The starting design, an antibody Fv, sat against a YCII-related domain-containing protein from Pseudomonadota, with its third heavy-chain loop reaching between the target's helices and strands. Every binding effect and structure here was computed rather than measured.

Target: MFVVSMAMTGQMDKAKAHMAGHNAWVKQGVDDGVFVLVGNLKPGPGGCLFAVNVDREALDARIATDPFVSEGIVAVEVTETVIHTADKNLQFLEGK

Starting design: VH: QVQLQESGPGLVKPSETLSVTCTVSGGSVTDPEYSLGWIRQPPGKGLEWIGSILYKGFTFYNPSLKSRVTISVDTSKNQFSLKLSSVTAADTAVYYCARGYTEYFLYPDPETLMQFDHWGQGTLVTVSS VL: DIQMTQSPSTLSASVGDSVTITCRASQSVSNSVAWYQQKPGKAPKLLIYKASSLQSGVPSRFSGSGSGTEFTLTISSLQPDDFATYYCQQSYLFEVTFGQGTKLEIK

Predicted starting complex, target first:
Amino acid sequence: MFVVSMAMTGQMDKAKAHMAGHNAWVKQGVDDGVFVLVGNLKPGPGGCLFAVNVDREALDARIATDPFVSEGIVAVEVTETVIHTADKNLQFLEGK
Amino acid sequence: QVQLQESGPGLVKPSETLSVTCTVSGGSVTDPEYSLGWIRQPPGKGLEWIGSILYKGFTFYNPSLKSRVTISVDTSKNQFSLKLSSVTAADTAVYYCARGYTEYFLYPDPETLMQFDHWGQGTLVTVSS
Amino acid sequence: DIQMTQSPSTLSASVGDSVTITCRASQSVSNSVAWYQQKPGKAPKLLIYKASSLQSGVPSRFSGSGSGTEFTLTISSLQPDDFATYYCQQSYLFEVTFGQGTKLEIK
């Protein structure tokens, strides 16, 4: 599993222009079964994505297609983890 | 219990830079739940937001003023400041500093909450030769 | 840029009346709207945030409603202390805009 932190860089005019493209990009990742959780950073501004079913190379390629990344709107950090224990409703994440 | 107090020059000559400082007491200028803002009001006119600064140092400026505005924070003095360059008589106003409770959401829909719950008393700055 | 248009510009009413002030956004601002009261020579005071949430210490005769593009401030049973200028404010997408103000005058 990869934890993808997307902290906004302060390029707020660009964020307005690319918001729809970014939201479509997130939706595609969810529909593809890659993003299993999508959340807001606290404190913000920014988002956080939890990715499975990809290796690091494929994830990096996917992230590069995000308009927020290509326009410099967010700074991305990727943390890799392997899920040891999950709640009974999330057992499909164990070993991911 | 948070208190804000403006300190400014009173009079500024045309084409010079207007500078106002806000001192915060009873709270921190780096509190991540809040942003710090400047709002002005020309005599007898409405409120105009100038800009705000976040705890991370990100600035948001009124597009009509953006090229002339700088907002900065001095954490050692618990102060934040406004600089407005190339002033004219149209910049004559009462300048307020304010603290805004601030939240950002990108998902599911974009939302920004910025409501100014604490204000300074205001300071009049007159632009005149 | 998002514009906030208040109506009316001036409103005359008597103590005990109920009044409504309207604010219209040039595009949807969700519920990212606040209302302020300002008396002459004083800083504005926050009344309502998130379109309808009452700020602590504000009398319950103040209420807000709306979402998207149209917002209202209602003041029921007007008191002498309520005669002031009122401003709406949006904060959608990292931009702040005030309405032009509504002056509430004693009739």

Numbering runs sequentially along each chain, and residues without a chain label are the target's. The second heavy-chain loop covered Met8 to Met12 and Pro43 to Pro45, while the third light-chain loop met Met12 and Lys16. Each variant was built on, and compared with, the baseline, the best design so far.

The first variant had valine and leucine in place of heavy-chain Leu54 and Tyr55, and proline and leucine in place of light-chain Leu93 and Glu95. The heavy-chain pair had covered Pro45 and Pro43, the tyrosine hydrogen-bonding to Gly44's backbone; the light-chain pair had brushed and salt-bridged Lys16, respectively. It was predicted to bind far more weakly, with no reliable pose. Losing both polar anchors may have contributed.

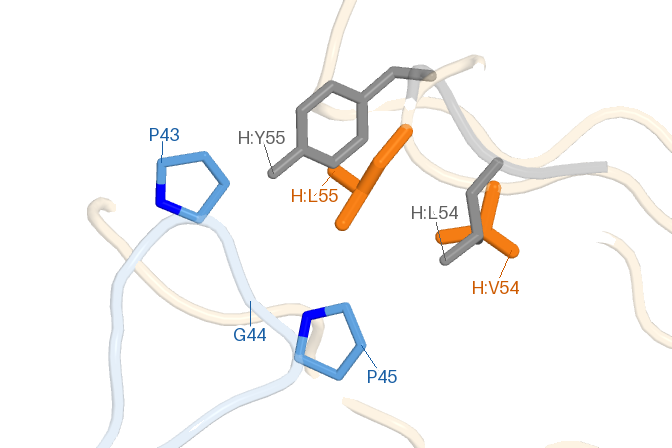
Heavy-chain Val54 and Leu55 overlaid on the earlier pose near Pro43 to Pro45, with old side chains gray, new ones orange and target residues blue. The close-ups each come from a single predicted structure, whose polar contacts are dashed; the text follows the consensus of the predictions, so the two can differ.

Next came lysine, valine, aspartate and leucine in place of heavy-chain Tyr55, Phe60, Tyr104 and Phe105, which had touched Pro43, Met12, Pro45 and Asn40, respectively. This came out behind in the prediction, again without a dependable pose. Charges probably made poor substitutes for rings against prolines.

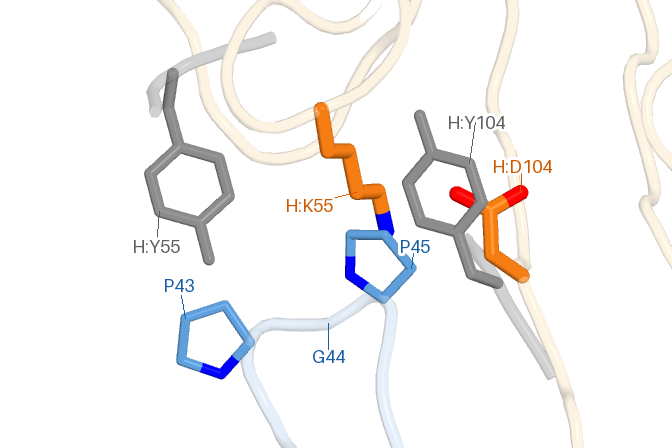
Heavy-chain Asp104 and Lys55 beside Pro43, Gly44 and Pro45.

Another variant put aspartate, tyrosine, phenylalanine and leucine in place of heavy-chain Glu33, Phe105, Leu106 and Glu111. The glutamates had lacked steady contacts, the phenylalanine had touched Asn40, and the leucine Met8, Met19 and Gly46. The set was predicted to boost binding and became the baseline. Heavy-chain Phe106 additionally reached His22, Gly47 and Phe68, suggesting that a ring filled this hollow better, though it was not tested alone.

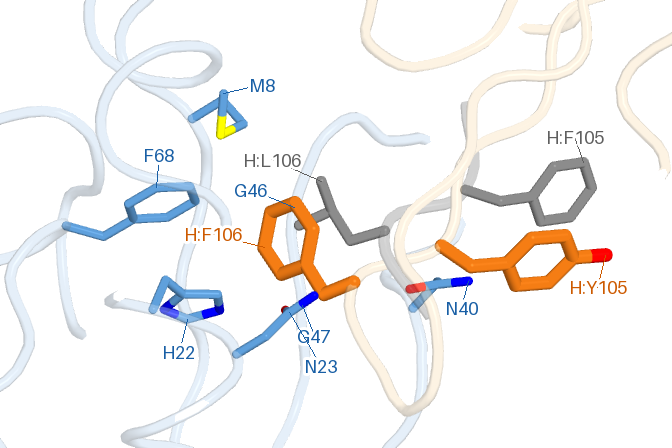
Heavy-chain Phe106 and Tyr105 with Met8, His22, Asn40 and Phe68.

Leucine in place of that well-enclosed heavy-chain Phe106 was then combined with tyrosine, phenylalanine and glutamate in place of heavy-chain Asp33, Leu54 and Met114, of which only the leucine had steadily touched the target, at Pro45. The variant was predicted to bind more weakly. Heavy-chain Leu106 kept only Phe68 as a packing partner, and heavy-chain Tyr55 lost its hydrogen bond; either could have mattered.

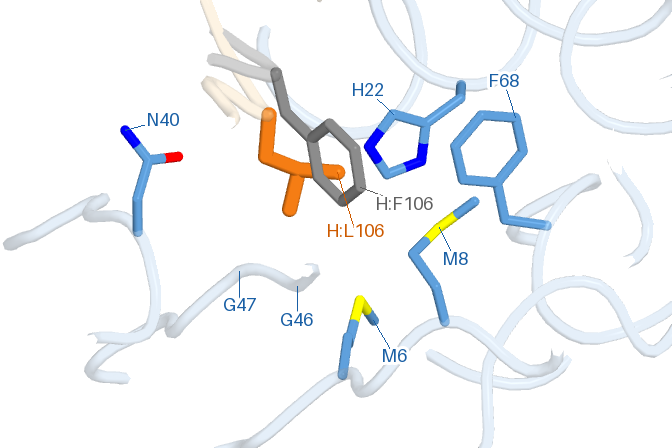
Heavy-chain Leu106 with Met8, His22, Gly46 and Phe68.

Asparagine and lysine went in place of heavy-chain Leu54, which lay on Pro45, and heavy-chain Pro108, which grazed Asn23. The pair came out ahead in the prediction and was kept. Heavy-chain Lys108 made a backbone hydrogen bond with Asn23, plausibly because lysine has the amide hydrogen proline lacks. The asparagine only skimmed Pro45.

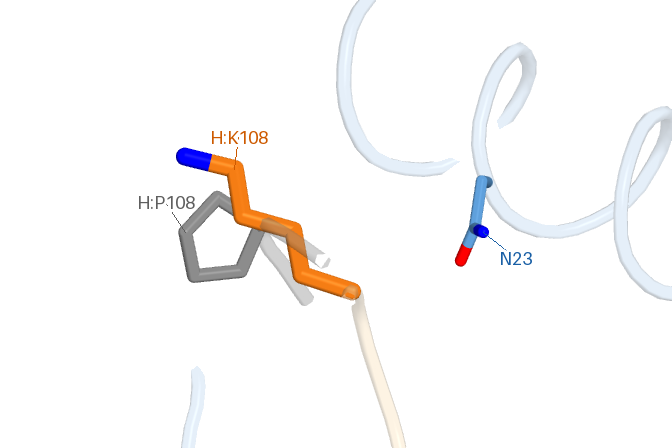
Heavy-chain Lys108 beside Asn23.

Arginine in place of heavy-chain Gly57, which had no steady contact, accompanied glutamate in place of light-chain Leu93, which brushed Lys16 and Met19. Predicted binding was essentially unchanged, so the baseline stayed. The glutamate settled against both residues, without evident benefit.

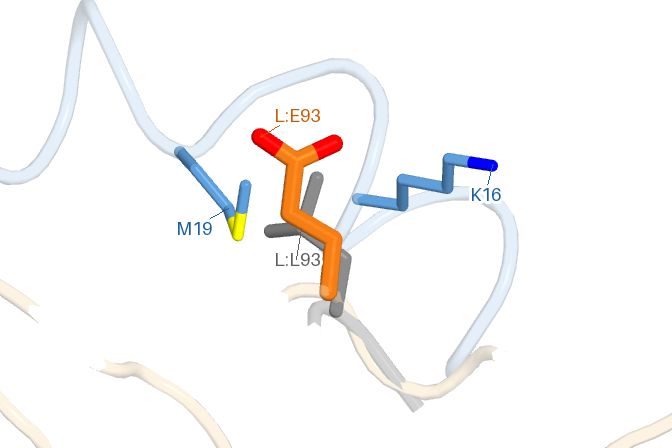
Light-chain Glu93 with Lys16 and Met19.

Tyrosine was then tried in place of light-chain Leu93, with glutamate in place of light-chain Phe94, which had covered Met12 and Ala15. This came out about level in the prediction and was set aside. The tyrosine leaned on Lys16 and heavy-chain Leu111 reached Met12, perhaps compensating for the lost ring.

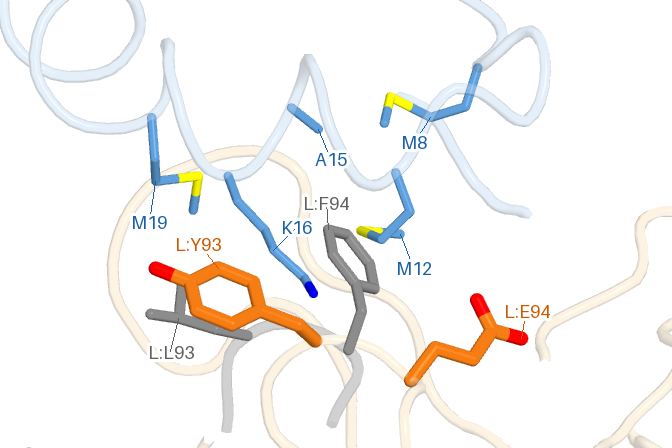
Light-chain Glu94 and Tyr93 near Met12, Ala15 and Lys16.

Glutamate in place of the lightly engaged light-chain Leu93 returned, with arginine and glycine in place of heavy-chain Leu36 and Pro110, neither steadily touching the target. The variant was predicted to bind more tightly and became the baseline. The glutamate again met Lys16 and Met19, and heavy-chain Leu111 gained Ala15. Since the glutamate had shown no benefit earlier, its partners probably mattered, the glycine perhaps letting the loop relax.

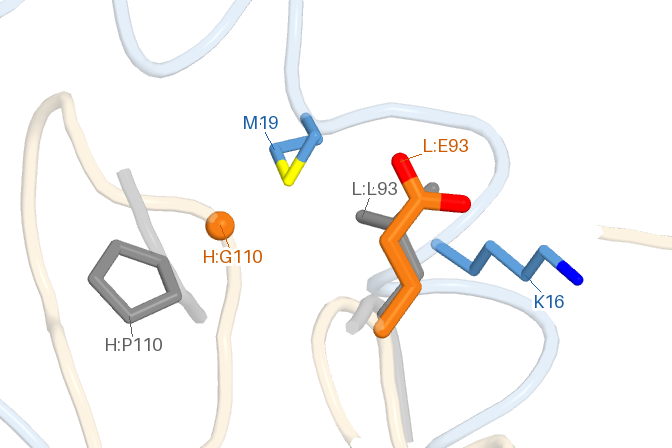
Light-chain Glu93 and heavy-chain Gly110 near Lys16 and Met19.

Isoleucines went in place of heavy-chain Thr112 and light-chain Ser30, both without steady contacts. They were predicted to boost binding and were carried forward. Neither engaged the target, but heavy-chain Phe106 gained Val38 and light-chain Asp1 salt-bridged Lys16, so the effect was presumably indirect.

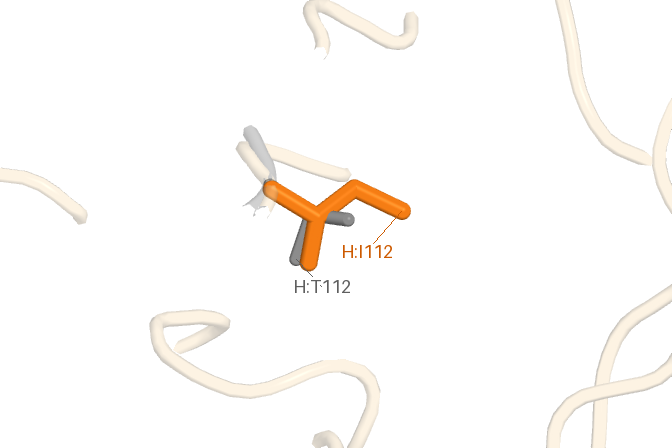
Heavy-chain Ile112, with no target residue close enough to draw.

Proline and tyrosine in place of heavy-chain Lys108 and Gln115 came with glutamine in place of light-chain Phe94. The lysine had bonded to Asn23, the old glutamine had no steady partner, and the ring had covered Met8, Met12 and Ala15. This came out far behind in the prediction. The Asn23 bond vanished, heavy-chain Phe106 shifted, and light-chain Gln94 held only Met12. Since glutamate had been tolerated there, the proline seemed the likelier cause.

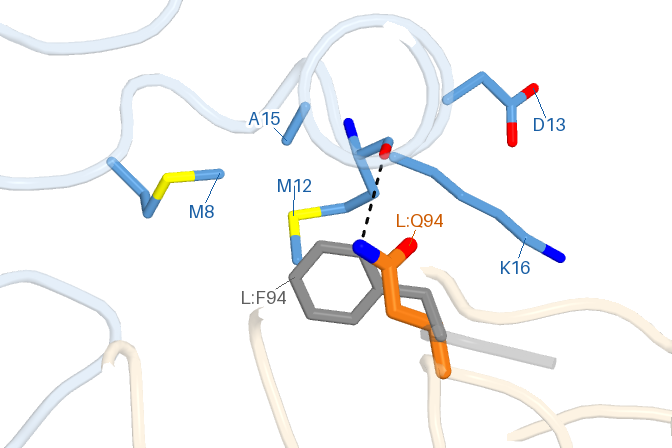
Light-chain Gln94 with Met8, Met12 and Ala15.

Proline and isoleucine were tried in place of heavy-chain Phe60, which touched Met12, and heavy-chain Leu111, which lay against Ala15 and Met19. They were predicted to diminish binding sharply. Neither kept a steady contact, suggesting that this hydrophobic face required the right shape too.

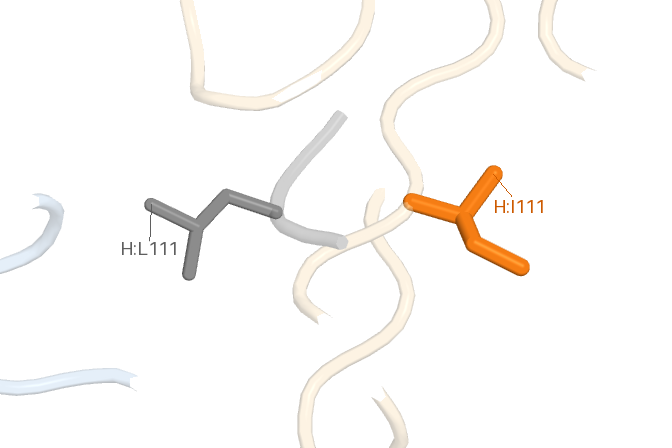
Heavy-chain Ile111, with the old binder overlaid on the new pose and no target residue close enough to draw.

Methionine and proline went in place of heavy-chain Tyr55, which covered Pro43 and bonded to Gly44, and heavy-chain Gly110, which grazed Met19. The variant was predicted to bind much more weakly. Methionine hardly reached Pro43 and had no hydroxyl to offer Gly44, while proline may have stiffened the loop.

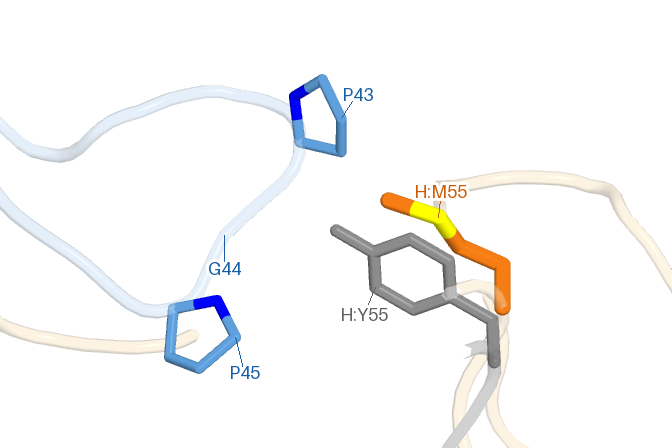
Heavy-chain Met55 beside Pro43, Gly44 and Pro45.

Another pairing put phenylalanine in place of heavy-chain Asn54, at the edge of Pro45, and arginine in place of heavy-chain Leu111, on Ala15 and Met19. It came out well behind in the prediction, with no trustworthy pose. Arginine probably suited that nonpolar patch poorly, especially beside Lys16.

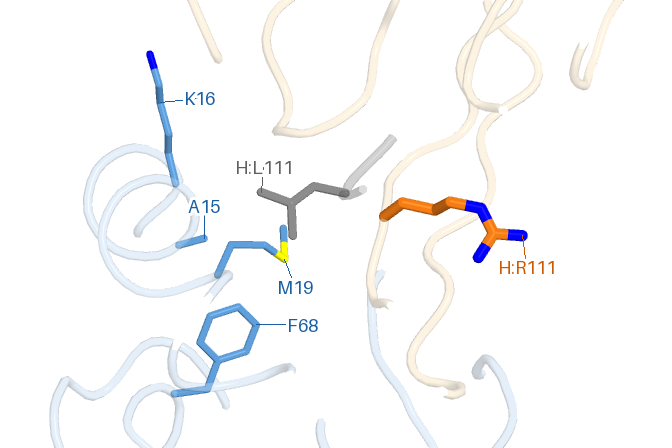
Heavy-chain Arg111 with Ala15, Lys16 and Met19.

Leucine and glutamate were placed in the heavy chain in place of Phe106, by now nestled among the target's Met6, His22, Val38 and Leu49, and heavy-chain Leu111, on Ala15 and Met19. They were predicted to diminish binding greatly. The new leucine packed only against Met8 and Gly46, and the glutamate found no steady partner, so both hydrophobic sites were apparently left underfilled.

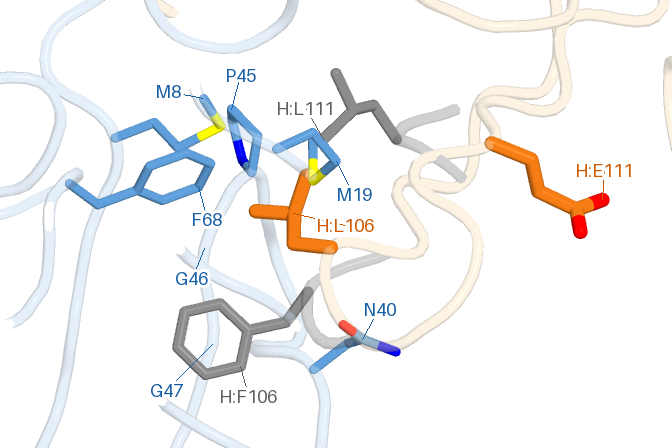
Heavy-chain Leu106 and Glu111 with Met8, Met19 and Gly46.

Leucine in place of heavy-chain Phe106, in the same hollow, was also combined with proline in place of heavy-chain Thr59, which grazed Met12, and asparagine in place of light-chain Glu93, on Lys16 and Met19. This variant was predicted to bind far more weakly. The leucine lay against Met8 and Pro45, and its neighbors lost Asn23, suggesting that the ring had helped seat the loop.

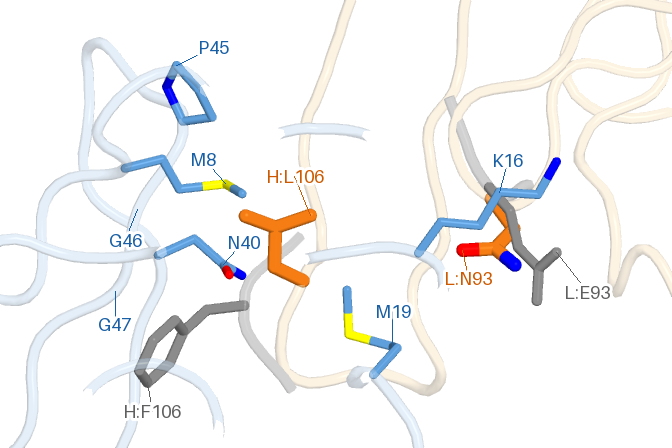
Heavy-chain Leu106 and light-chain Asn93 with Met8, Lys16 and Pro45.

The best design was thus the baseline that gained the two isoleucines, predicted to bind far more tightly than the start, with a confidently modelled interface.

Final design: VH: QVQLQESGPGLVKPSETLSVTCTVSGGSVTDPDYSRGWIRQPPGKGLEWIGSINYKGFTFYNPSLKSRVTISVDTSKNQFSLKLSSVTAADTAVYYCARGYTEYYFYKDGLILMQFDHWGQGTLVTVSS VL: DIQMTQSPSTLSASVGDSVTITCRASQSVINSVAWYQQKPGKAPKLLIYKASSLQSGVPSRFSGSGSGTEFTLTISSLQPDDFATYYCQQSYEFEVTFGQGTKLEIK

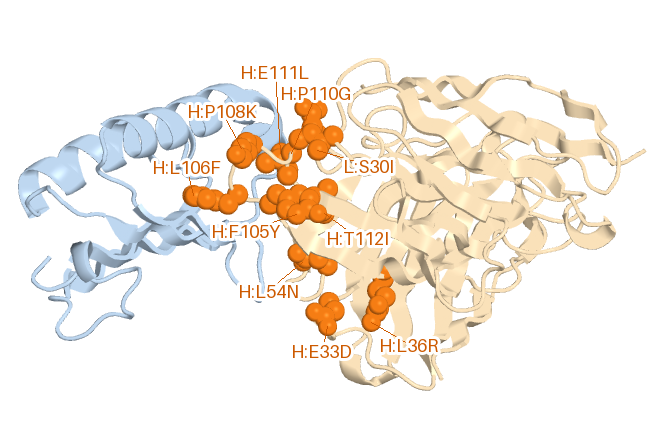
The final complex, with the target pale blue, the binder pale orange and side chains differing from the start as orange spheres.

Mutations always came in groups, so individual assignments remained inferences. The predictions favored heavy-chain Phe106 filling the hollow by His22, Val38 and Leu49, heavy-chain Tyr107 over Val26, and a backbone free to bond with Asn23 at heavy-chain position 108. They favored heavy-chain Tyr55 and Tyr104 against Pro43 to Pro45, heavy-chain Phe58 and Phe60 on Met12, and heavy-chain Leu111 on Ala15 and Met19. At the rim, acidic light-chain residues complemented Lys16, and heavy-chain Lys66 paired with Asp13. They disfavored shrinking the heavy-chain rings, putting charge at heavy-chain position 111, and restoring proline at heavy-chain positions 108 or 110.